# Reading a Nanobody Interface: Self-Test on a Methyltransferase-Family DNA-Binding Domain

The target is the methylated-DNA-[protein]-cysteine S-methyltransferase DNA binding domain-containing protein from Corynebacterium.

Target sequence: MSDSSDLAQRVLAIVAVIPPGNVSSYGEVAKLAECGARNVGTVMNRHGGNAAWWRVVRANGASHDPVRAEEYWDREGIEHSNGRVAMHKHGMDARDLNELLGDDAMRDE

Starting nanobody, the binder: EVQLVESGGGLVQPGGSLRLSCTASGMTSRIYFMGWYRQAPGNQRELAATISSAGITIYADSVKGRFTISRDKNTVYLQMNSLKPEDTAVYYCHLLEYSPRVPFSEYWGQGTQVTVSS

Folding the sequences together gives this model.
């Protein structure tokens, strides 16, 4: 296991990939960051204030801070109800995120 | 291949300042963190400061308020103020790059000695 600073860098790099209007879950981010979902939660708790923390939710769409998250979700057009994002519409799994990165990486010269 | 070119180390008295720079070339992804780890004799290499391509910064608690990391394109700068003897270490430029084909890839510079002594 990498030290905690390496882990924070890995998690925050992946969270930056999530486009506006979409969310991913702690578990899906963890797959790409090569860590556990609990590790993602710890990093987001410590460092997430500088990142799009509202785009990282539990698998059921719930945020750890739904009152604040709903303001950001509304701004980005993310459908939600009862404190939970409509994951079938807005959720991105690890494969979805990798496909976005693959397209972007292929455009570098 | 990714290459990192470092500069800026040296010898300075306590309370002094130094500025490190590191320029990366050959990167294959727009998603990265770039910064410095440091290693004092007898210690493990530890993160000092790093900044992402999106501008997110991470600092070790021991340097917060004294070190500032910044980025201009592929070059990062570490401004080190109020230097203390315990900041004495070899400072290694570090790049962590993410891509779907080769997920996290890590690159290191050769290291720059920073010595803080009376």

Residues are numbered sequentially along each chain shown, not by an antibody scheme. Nothing here was measured in a laboratory: the structures are computed, and each effect is called from how a structure prediction model scores the interface.

## CDR3 aromatics and Ile58

Problem: The first mutant changes two CDR3 residues of the starting design, Arg101→Trp + Phe104→Tyr. One substitution swaps a charge for a large aromatic ring; the other adds a hydroxyl to a ring. How does the pair fare?

Solution: It is far inferior by the score, so the starting design remains the best design so far. Phe104 originally packs against target Arg10 and Ile14, while Arg101 has no steady target contact. The mutant has no reliably predicted pose, so its new contacts cannot be read. The added polarity at 104 may suit this partly nonpolar site poorly, but the pair does not isolate it.

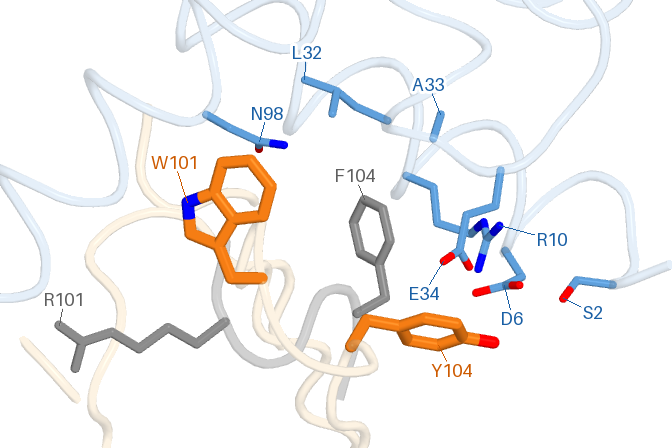
Close-up of Phe104→Tyr and Arg101→Trp, with the variant laid onto the earlier design's pose: old side chains gray, new ones orange, and target residues, including Arg10 and Asn98, blue. The close-ups each come from a single predicted structure, whose polar contacts are dashed; some don't hold up in repeat predictions, and the text doesn't count them.

Problem: Now take Ile58→Tyr in CDR2 + Tyr98→Arg in CDR3. Can a ring replace the aliphatic side chain while a positive charge replaces a ring?

Solution: This mutant is also far inferior by the score, and the starting design stays in place. Ile58 packs on target Ala8, Gln9, Leu12 and His47. Tyr98 packs on target Ile14 and Leu101 and hydrogen-bonds to Asn98. With both replaced, the model settles on no dependable arrangement. Arg98 would put charge where a ring meets nonpolar side chains, a plausible but unisolated cause.

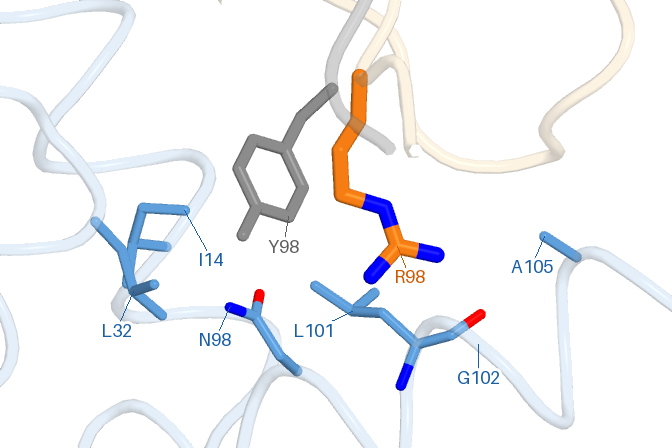
Close-up of Tyr98→Arg, with the variant laid onto the earlier design's pose and target residues Ile14, Asn98 and Leu101 among those drawn.

## The loops and the target's acidic end

Problem: Three substitutions arrive together: Ser53→Asn + Ala54→Val in CDR2, and Pro100→Arg in CDR3. What happens when the rigid proline gives way to a long, charged side chain?

Solution: The mutant is superior by the score and becomes the best design so far. Pro100 only packs on target Gly102. Arg100 keeps that contact, adds a salt bridge with Asp103, and hydrogen-bonds through its side chain to the backbone of Glu99. Asn53 makes no steady contact, and Val54 only grazes Ala16. Opposite charges probably help at position 100, though the three changes were not separated.

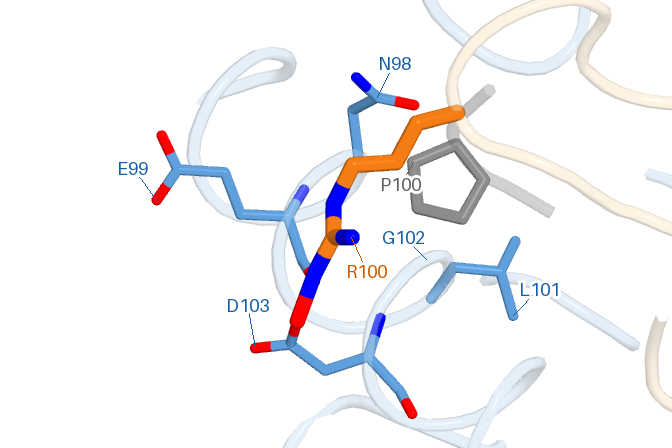
Close-up of Pro100→Arg, with target residues Glu99, Gly102 and Asp103 among those drawn.

Problem: Building on that design, the next mutant carries two CDR1 substitutions, Thr28→Ile + Tyr32→Lys. Is a flexible positive chain a fair exchange for an aromatic ring at 32?

Solution: Superior by the score, this mutant is carried forward. Tyr32 packs on target Ala13, Leu101 and Ala105, with hydrogen bonds to Asp104 and the backbone of Ala105. Lys32 keeps the Ala13 packing, forms a salt bridge with Asp104 and reaches the backbone of Leu101. Ile28 has no steady contact. Charge pairing with Asp104 may outweigh the lost ring packing, but elsewhere Arg100 also gains a salt bridge with Glu99, so credit stays shared.

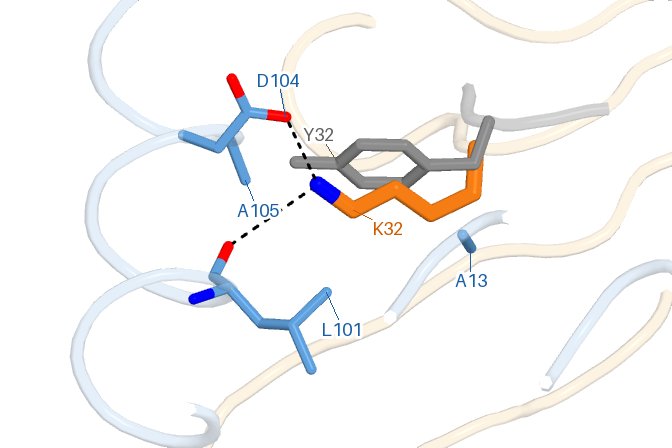
Close-up of Tyr32→Lys, with target residues Ala13, Leu101, Asp104 and Ala105 drawn.

Problem: The same acidic end of the target faces the next pair, Ser29→Gly in CDR1 + Asn53→Lys in CDR2. Does another positive charge add to the predicted interface?

Solution: The mutant is inferior by the score; the best design so far keeps Ser29 and Asn53. Asn53 hydrogen-bonds to target Asp104, and Lys53 replaces this with salt bridges to Asp104 and Asp108. Yet Ser29's packing on Asp108 fades to a light touch in Gly29, Phe33 loses contact with Ala13, and Arg100 loses its salt bridge with Glu99. A local gain in charge pairing seems not to cover losses elsewhere.

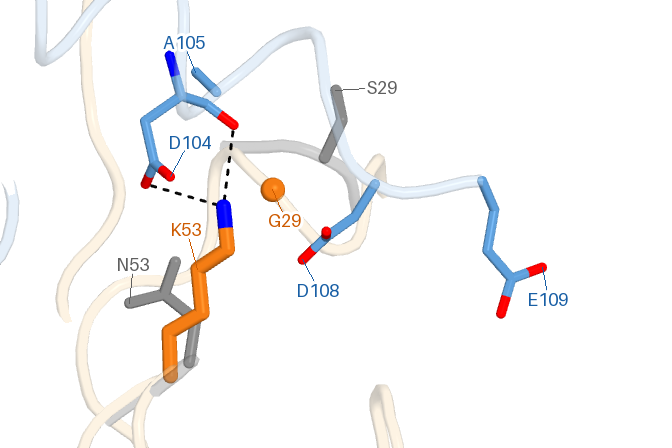
Close-up of Asn53→Lys and Ser29→Gly, with target residues Asp104, Ala105, Asp108 and Glu109 drawn.

## Position 100 and its nonpolar neighbours

Problem: Consider Ile56→Arg in CDR2 + Arg100→Ser in CDR3, which places a charge at one position and removes it at another. Does the exchange balance?

Solution: It does not: the mutant is far inferior by the score, and the best design so far is unchanged. Ile56 only lightly touches target Leu12, Ala16 and Asn50. Arg100 has salt bridges with Glu99 and Asp103 and packs on Gly102; the short, neutral Ser cannot form those salt bridges. The predicted pose is too uncertain to show what replaces them, or which substitution matters more.

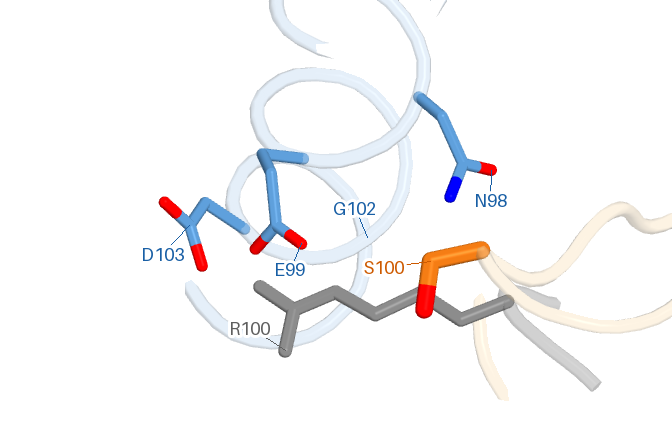
Close-up of Arg100→Ser, with the variant laid onto the earlier design's pose and target residues Asn98, Glu99, Gly102 and Asp103 drawn.

Problem: What follows from Val54→Ile in CDR2 with Arg100→Pro + Phe104→Leu in CDR3?

Solution: A far inferior score follows, and nothing is carried forward. Val54 has only slight contact with target Ala16. Arg100 pairs with Glu99 and Asp103, while Phe104 packs on Arg10, Ala13 and Ile14. Proline removes the charge and leucine removes the ring, so either could contribute. No trustworthy pose emerges to tell them apart.

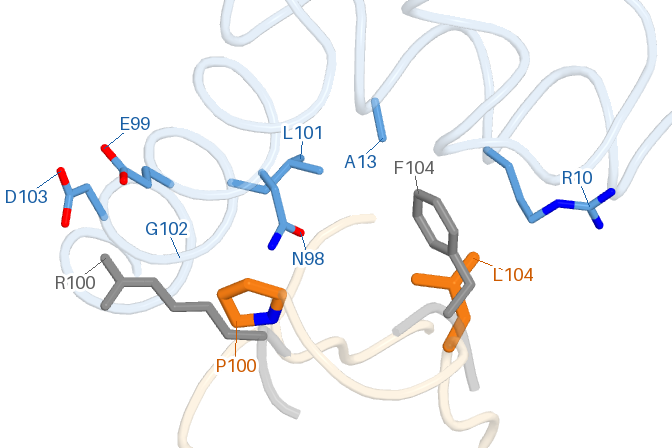
Close-up of Arg100→Pro and Phe104→Leu, with target residues Arg10, Ala13, Glu99 and Asp103 among those drawn.

Problem: Phe33→Leu in CDR1 + Tyr98→Arg in CDR3 removes two aromatic rings. Are a smaller nonpolar side chain and a charged one adequate substitutes?

Solution: By the score they are far inferior together, so Phe33 and Tyr98 remain. Phe33 packs on target Gln9, Leu12 and Ala13; Tyr98 packs on Leu101 and hydrogen-bonds to Asn98. The mutant's placement is unreliable. Losing aromatic surface is a reasonable suspect, but the two positions cannot be judged separately.

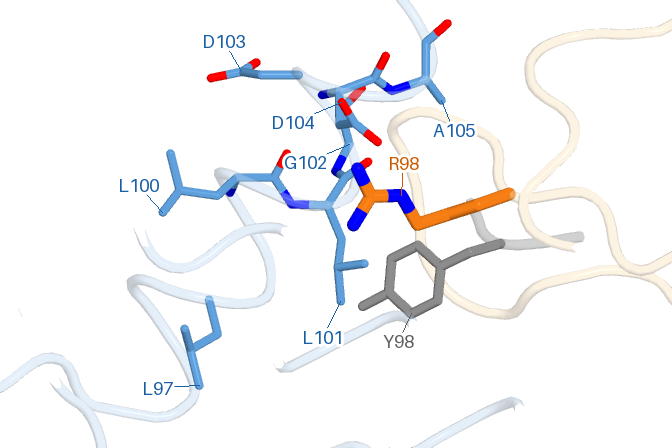
Close-up of Tyr98→Arg, with the variant laid onto the earlier design's pose and target residues Leu101, Gly102 and Asp103 among those drawn.

Problem: The next mutant combines Ile58→Val in CDR2 with Arg100→Gly + Phe104→Met in CDR3. Can smaller or more flexible side chains hold the same site?

Solution: This combination is far inferior by the score, leaving the best design so far as it was. The binder shifts in the model. Ile58's packing on target Ala8, Gln9 and Leu12 becomes Val58 packing on Pro19; Gly100 makes no steady contact; Met104 packs on Ala13 and Ala16 instead of Arg10, Ala13 and Ile14. Gly100 cannot supply the lost charge, but the shift blurs each substitution's share.

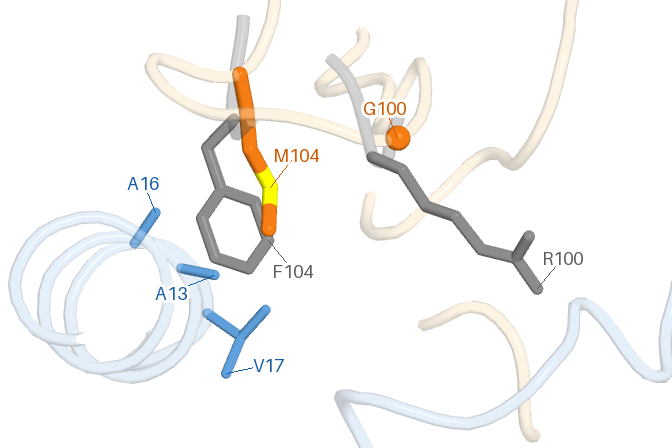
Close-up of Phe104→Met and Arg100→Gly, with the old binder laid onto the new pose and target residues Ala13, Ala16 and Val17 drawn.

Problem: Phe33→Tyr in CDR1 + Arg100→Lys in CDR3 preserves a ring at one position and a positive charge at the other. Is that similarity enough?

Solution: The mutant is far inferior by the score and is not adopted. Phe33 packs on target Gln9, Leu12 and Ala13, and Arg100 pairs with Glu99 and Asp103. Since Lys keeps the positive charge, loss of charge cannot explain this result. Tyr33's extra polarity may be unwelcome, but without a confident pose the contacts do not settle the matter.

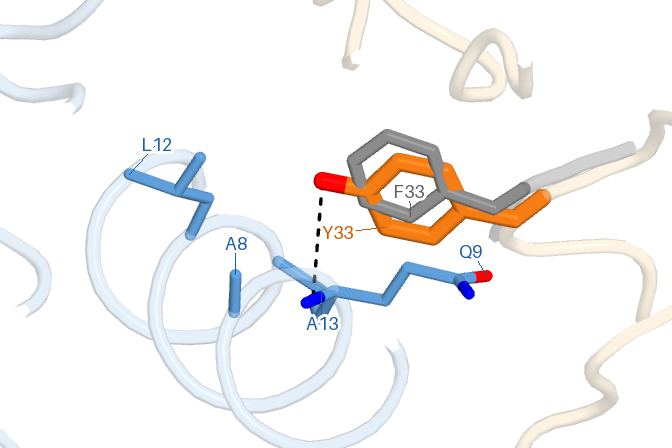
Close-up of Phe33→Tyr, with target residues Ala8, Gln9, Leu12 and Ala13 drawn.

## Across the CDR loops

Problem: In CDR1, Ser29→Gly + Arg30→Leu trims one side chain and removes the charge from another. How much does this edge matter?

Solution: The mutant is level by the score, and the best design so far is retained. Ser29 loses its packing on target Asp108. Leu30 keeps Arg30's packing on Ala105 and adds Asp104. Elsewhere, Tyr37 gains a hydrogen bond to the backbone of Ser5, while Leu47's packing on Ser5 and Asp61's salt bridge with Arg46 disappear. These gains and losses may roughly cancel.

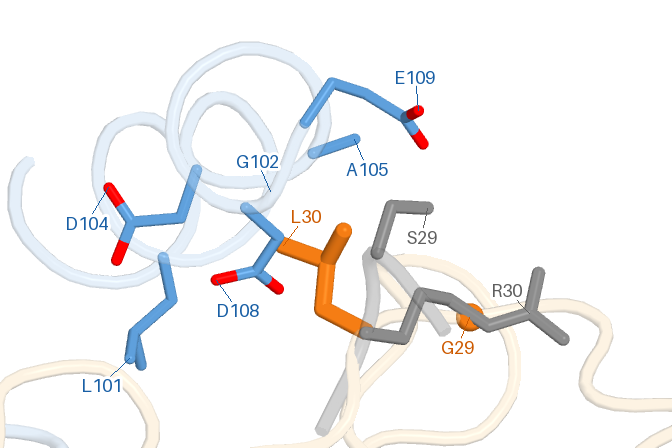
Close-up of Arg30→Leu and Ser29→Gly, with target residues Asp104, Ala105 and Asp108 among those drawn.

Problem: Next come Phe33→His in CDR1 + His94→Tyr in CDR3. Does moving a ring from one position to the other's chemistry work?

Solution: Far inferior by the score, the mutant leaves the best design so far untouched. Phe33 packs on target Gln9, Leu12 and Ala13, whereas His94 barely reaches Gln9. His33 is still aromatic but more polar, which may fit the nonpolar part of this site less well. The modelled pose is unreliable, and Tyr94 is not tested alone.

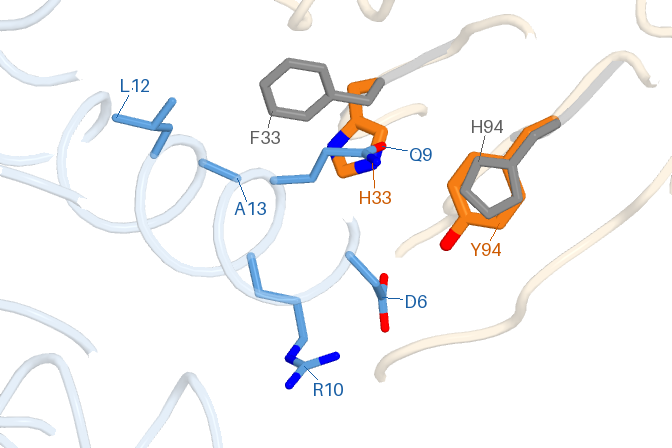
Close-up of Phe33→His and His94→Tyr, with the variant laid onto the earlier design's pose and target residues Gln9, Leu12 and Ala13 among those drawn.

Problem: Ile58→Tyr in CDR2 + Arg100→Pro in CDR3 makes one side chain larger and another shorter and neutral. Where does the binder end up?

Solution: It adopts a different pose and is inferior by the score, so the mutant is set aside. Ile58 packs on target Ala8, Gln9 and Leu12, but Tyr58 packs on Pro19. Arg100's salt bridges with Glu99 and Asp103 vanish, and Pro100 has no steady contact. Lost charge pairing is a likely contributor, although the whole binder has moved.

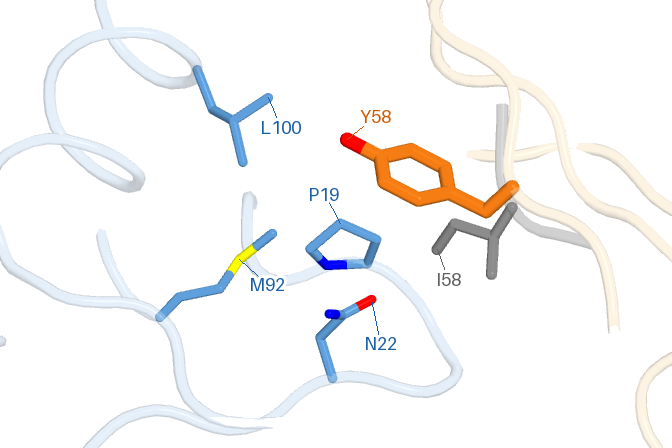
Close-up of Ile58→Tyr, with the old binder laid onto the new pose and target residues Pro19, Asn22, Met92 and Leu100 drawn.

Problem: Two CDR3 residues shrink in Leu96→Ala + Phe104→Asn, and the second also becomes polar. Can the loop spare that bulk?

Solution: The score puts the mutant far inferior, and both original residues stay. Leu96 packs on target Gln9 and Arg10; Phe104 packs on Arg10, Ala13 and Ile14. Less nonpolar surface probably weakens the predicted interface, but the model gives no firm pose and no way to divide the effect.

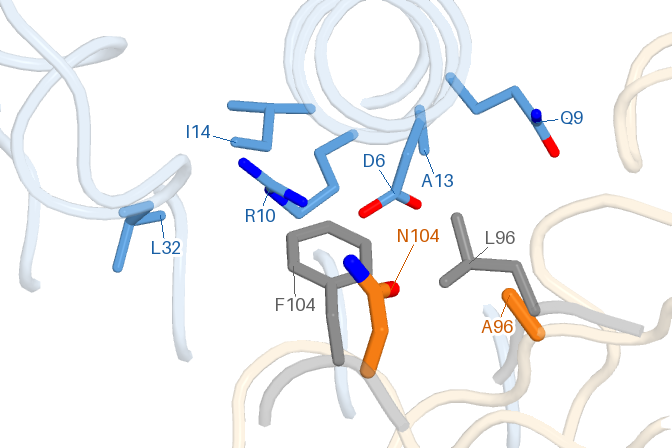
Close-up of Phe104→Asn and Leu96→Ala, with the variant laid onto the earlier design's pose and target residues Gln9, Arg10, Ala13 and Ile14 among those drawn.

Problem: CDR1 is altered again, with Ser29→Arg + Phe33→Asn. Might a charge near the acidic end make up for a lost ring?

Solution: There is no such rescue: the mutant is far inferior by the score and is not carried forward. Ser29 packs on target Asp108, and Phe33 on Gln9, Leu12 and Ala13. Asn33 is smaller and polar, a poor match for Leu12 and Ala13, which may explain part of the result. Whether Arg29 pairs with anything cannot be read from so uncertain a pose.

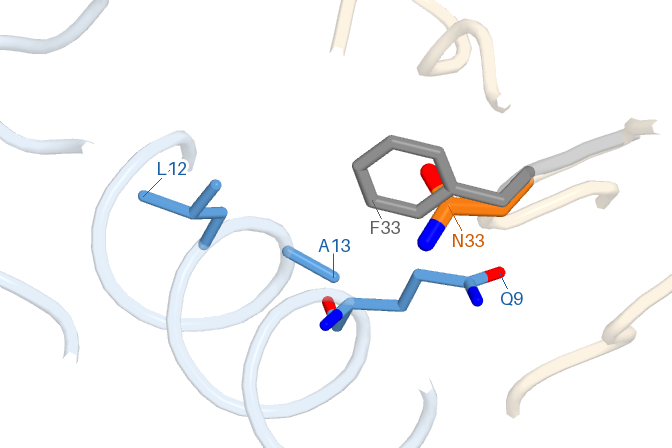
Close-up of Phe33→Asn, with the variant laid onto the earlier design's pose and target residues Gln9, Leu12 and Ala13 drawn.

## The Asp6 side and the CDR2–CDR3 pairing

Problem: Late in CDR3, Pro103→Gly + Glu106→Ser loosens the chain and removes a negative charge. What does the target make of it?

Solution: The mutant is superior by the score and becomes the best design so far. Glu106 sits close to target Asp6, a pairing of like charges; Ser106 touches Asp6 only lightly. Position 103 has no steady contact before or after, while Tyr98 gains packing on Gly102. Relief of repulsion is a plausible reason, though a contribution from Gly103 cannot be excluded.

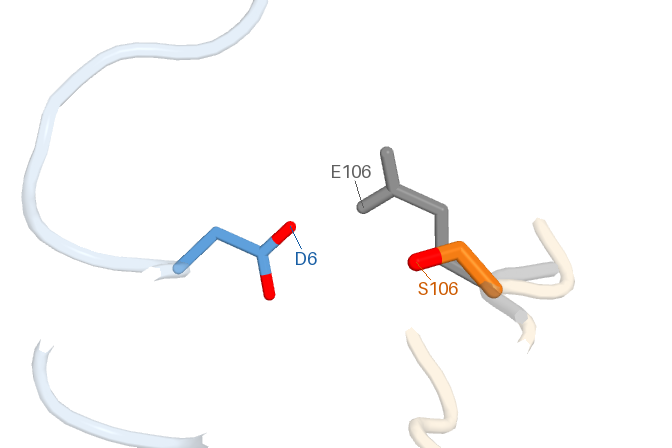
Close-up of Glu106→Ser, with target residue Asp6 drawn.

Problem: From this design, Ile56→Pro in CDR2 + Phe104→Val in CDR3 keeps both positions nonpolar. Is nonpolar character sufficient?

Solution: Not in this pair, which is far inferior by the score; the best design so far stands. Phe104 packs on target Arg10, Ala13, Ile14 and Leu101, while Ile56 only brushes Leu12 and Asn50. Val is much smaller than Phe and has no ring, so it probably fills the site less well. The lack of a confident pose leaves Pro56's part open.

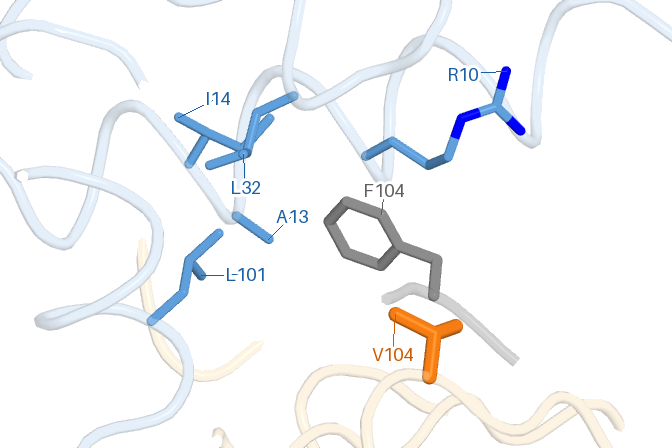
Close-up of Phe104→Val, with the variant laid onto the earlier design's pose and target residues Arg10, Ala13, Ile14 and Leu101 among those drawn.

Problem: Val54→Arg + Ile58→Tyr in CDR2 join Arg100→Pro in CDR3. Can a positive charge on one loop stand in for a charge lost from another?

Solution: The mutant is on a par by the score, so the best design so far is kept. Pro100 retains packing on target Gly102 but loses Arg100's salt bridges with Glu99 and Asp103. Arg54 forms a salt bridge with Asp104 and packs on Ala16, and Tyr58 packs on Leu12 and Asn50. The new charge pairing may compensate for the old, but the three substitutions are not separated.

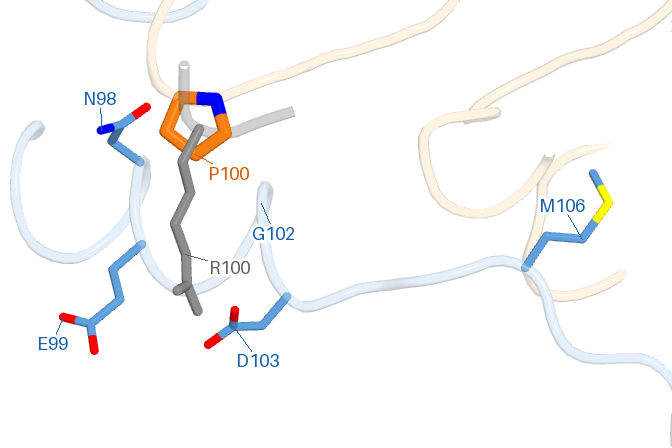
Close-up of Arg100→Pro, with target residues Asn98, Glu99, Gly102, Asp103 and Met106 drawn.

The overall best is therefore the mutant that added Pro103→Gly + Glu106→Ser to the earlier accepted changes. It is far superior to the starting design by the score, and its interface is predicted with confidence.

Final nanobody sequence: EVQLVESGGGLVQPGGSLRLSCTASGMISRIKFMGWYRQAPGNQRELAATISNVGITIYADSVKGRFTISRDKNTVYLQMNSLKPEDTAVYYCHLLEYSRRVGFSSYWGQGTQVTVSS

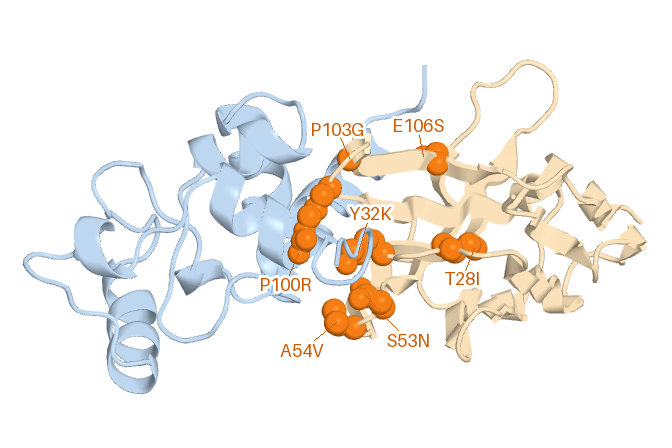
The whole final complex, with the target pale blue, the binder pale orange, and the side chains that differ from the start shown as orange spheres.

## What this target wants from a binder

The predictions favor a nonpolar, largely aromatic core on the binder. Phe33 faces target Gln9, and Phe104 packs around Arg10, Ala13, Ile14 and Leu101. Every replacement tried at either position belongs to a far inferior mutant, including close relatives such as Tyr, but always alongside another change. Tyr98 is best kept for its contacts with Asn98, Leu101 and Gly102; Arg there fails in both combinations tried. Leu96 also appears useful, on thinner evidence. Ile58 is the safer choice in CDR2, although Tyr58 is tolerated in one combination.

Around this core, the predictions favor positive charge facing the target's acidic end. Arg100 pairs with Glu99 and Asp103, and Lys is not shown to be an adequate replacement. Nor is Arg100 indispensable, since Pro100 holds level when Arg54 and Tyr58 accompany it. Lys32 arrives in a superior mutant, but its salt bridge with Asp104 is absent from the final interface, so its benefit is less certain. More charge is not automatically better, as the Lys53 mutant shows. Near target Asp6, it seems wise to avoid a negative side chain and use a small neutral one such as Ser106. The CDR1 edge at Ser29 and Arg30 looks more forgiving, at least for the Gly and Leu pair.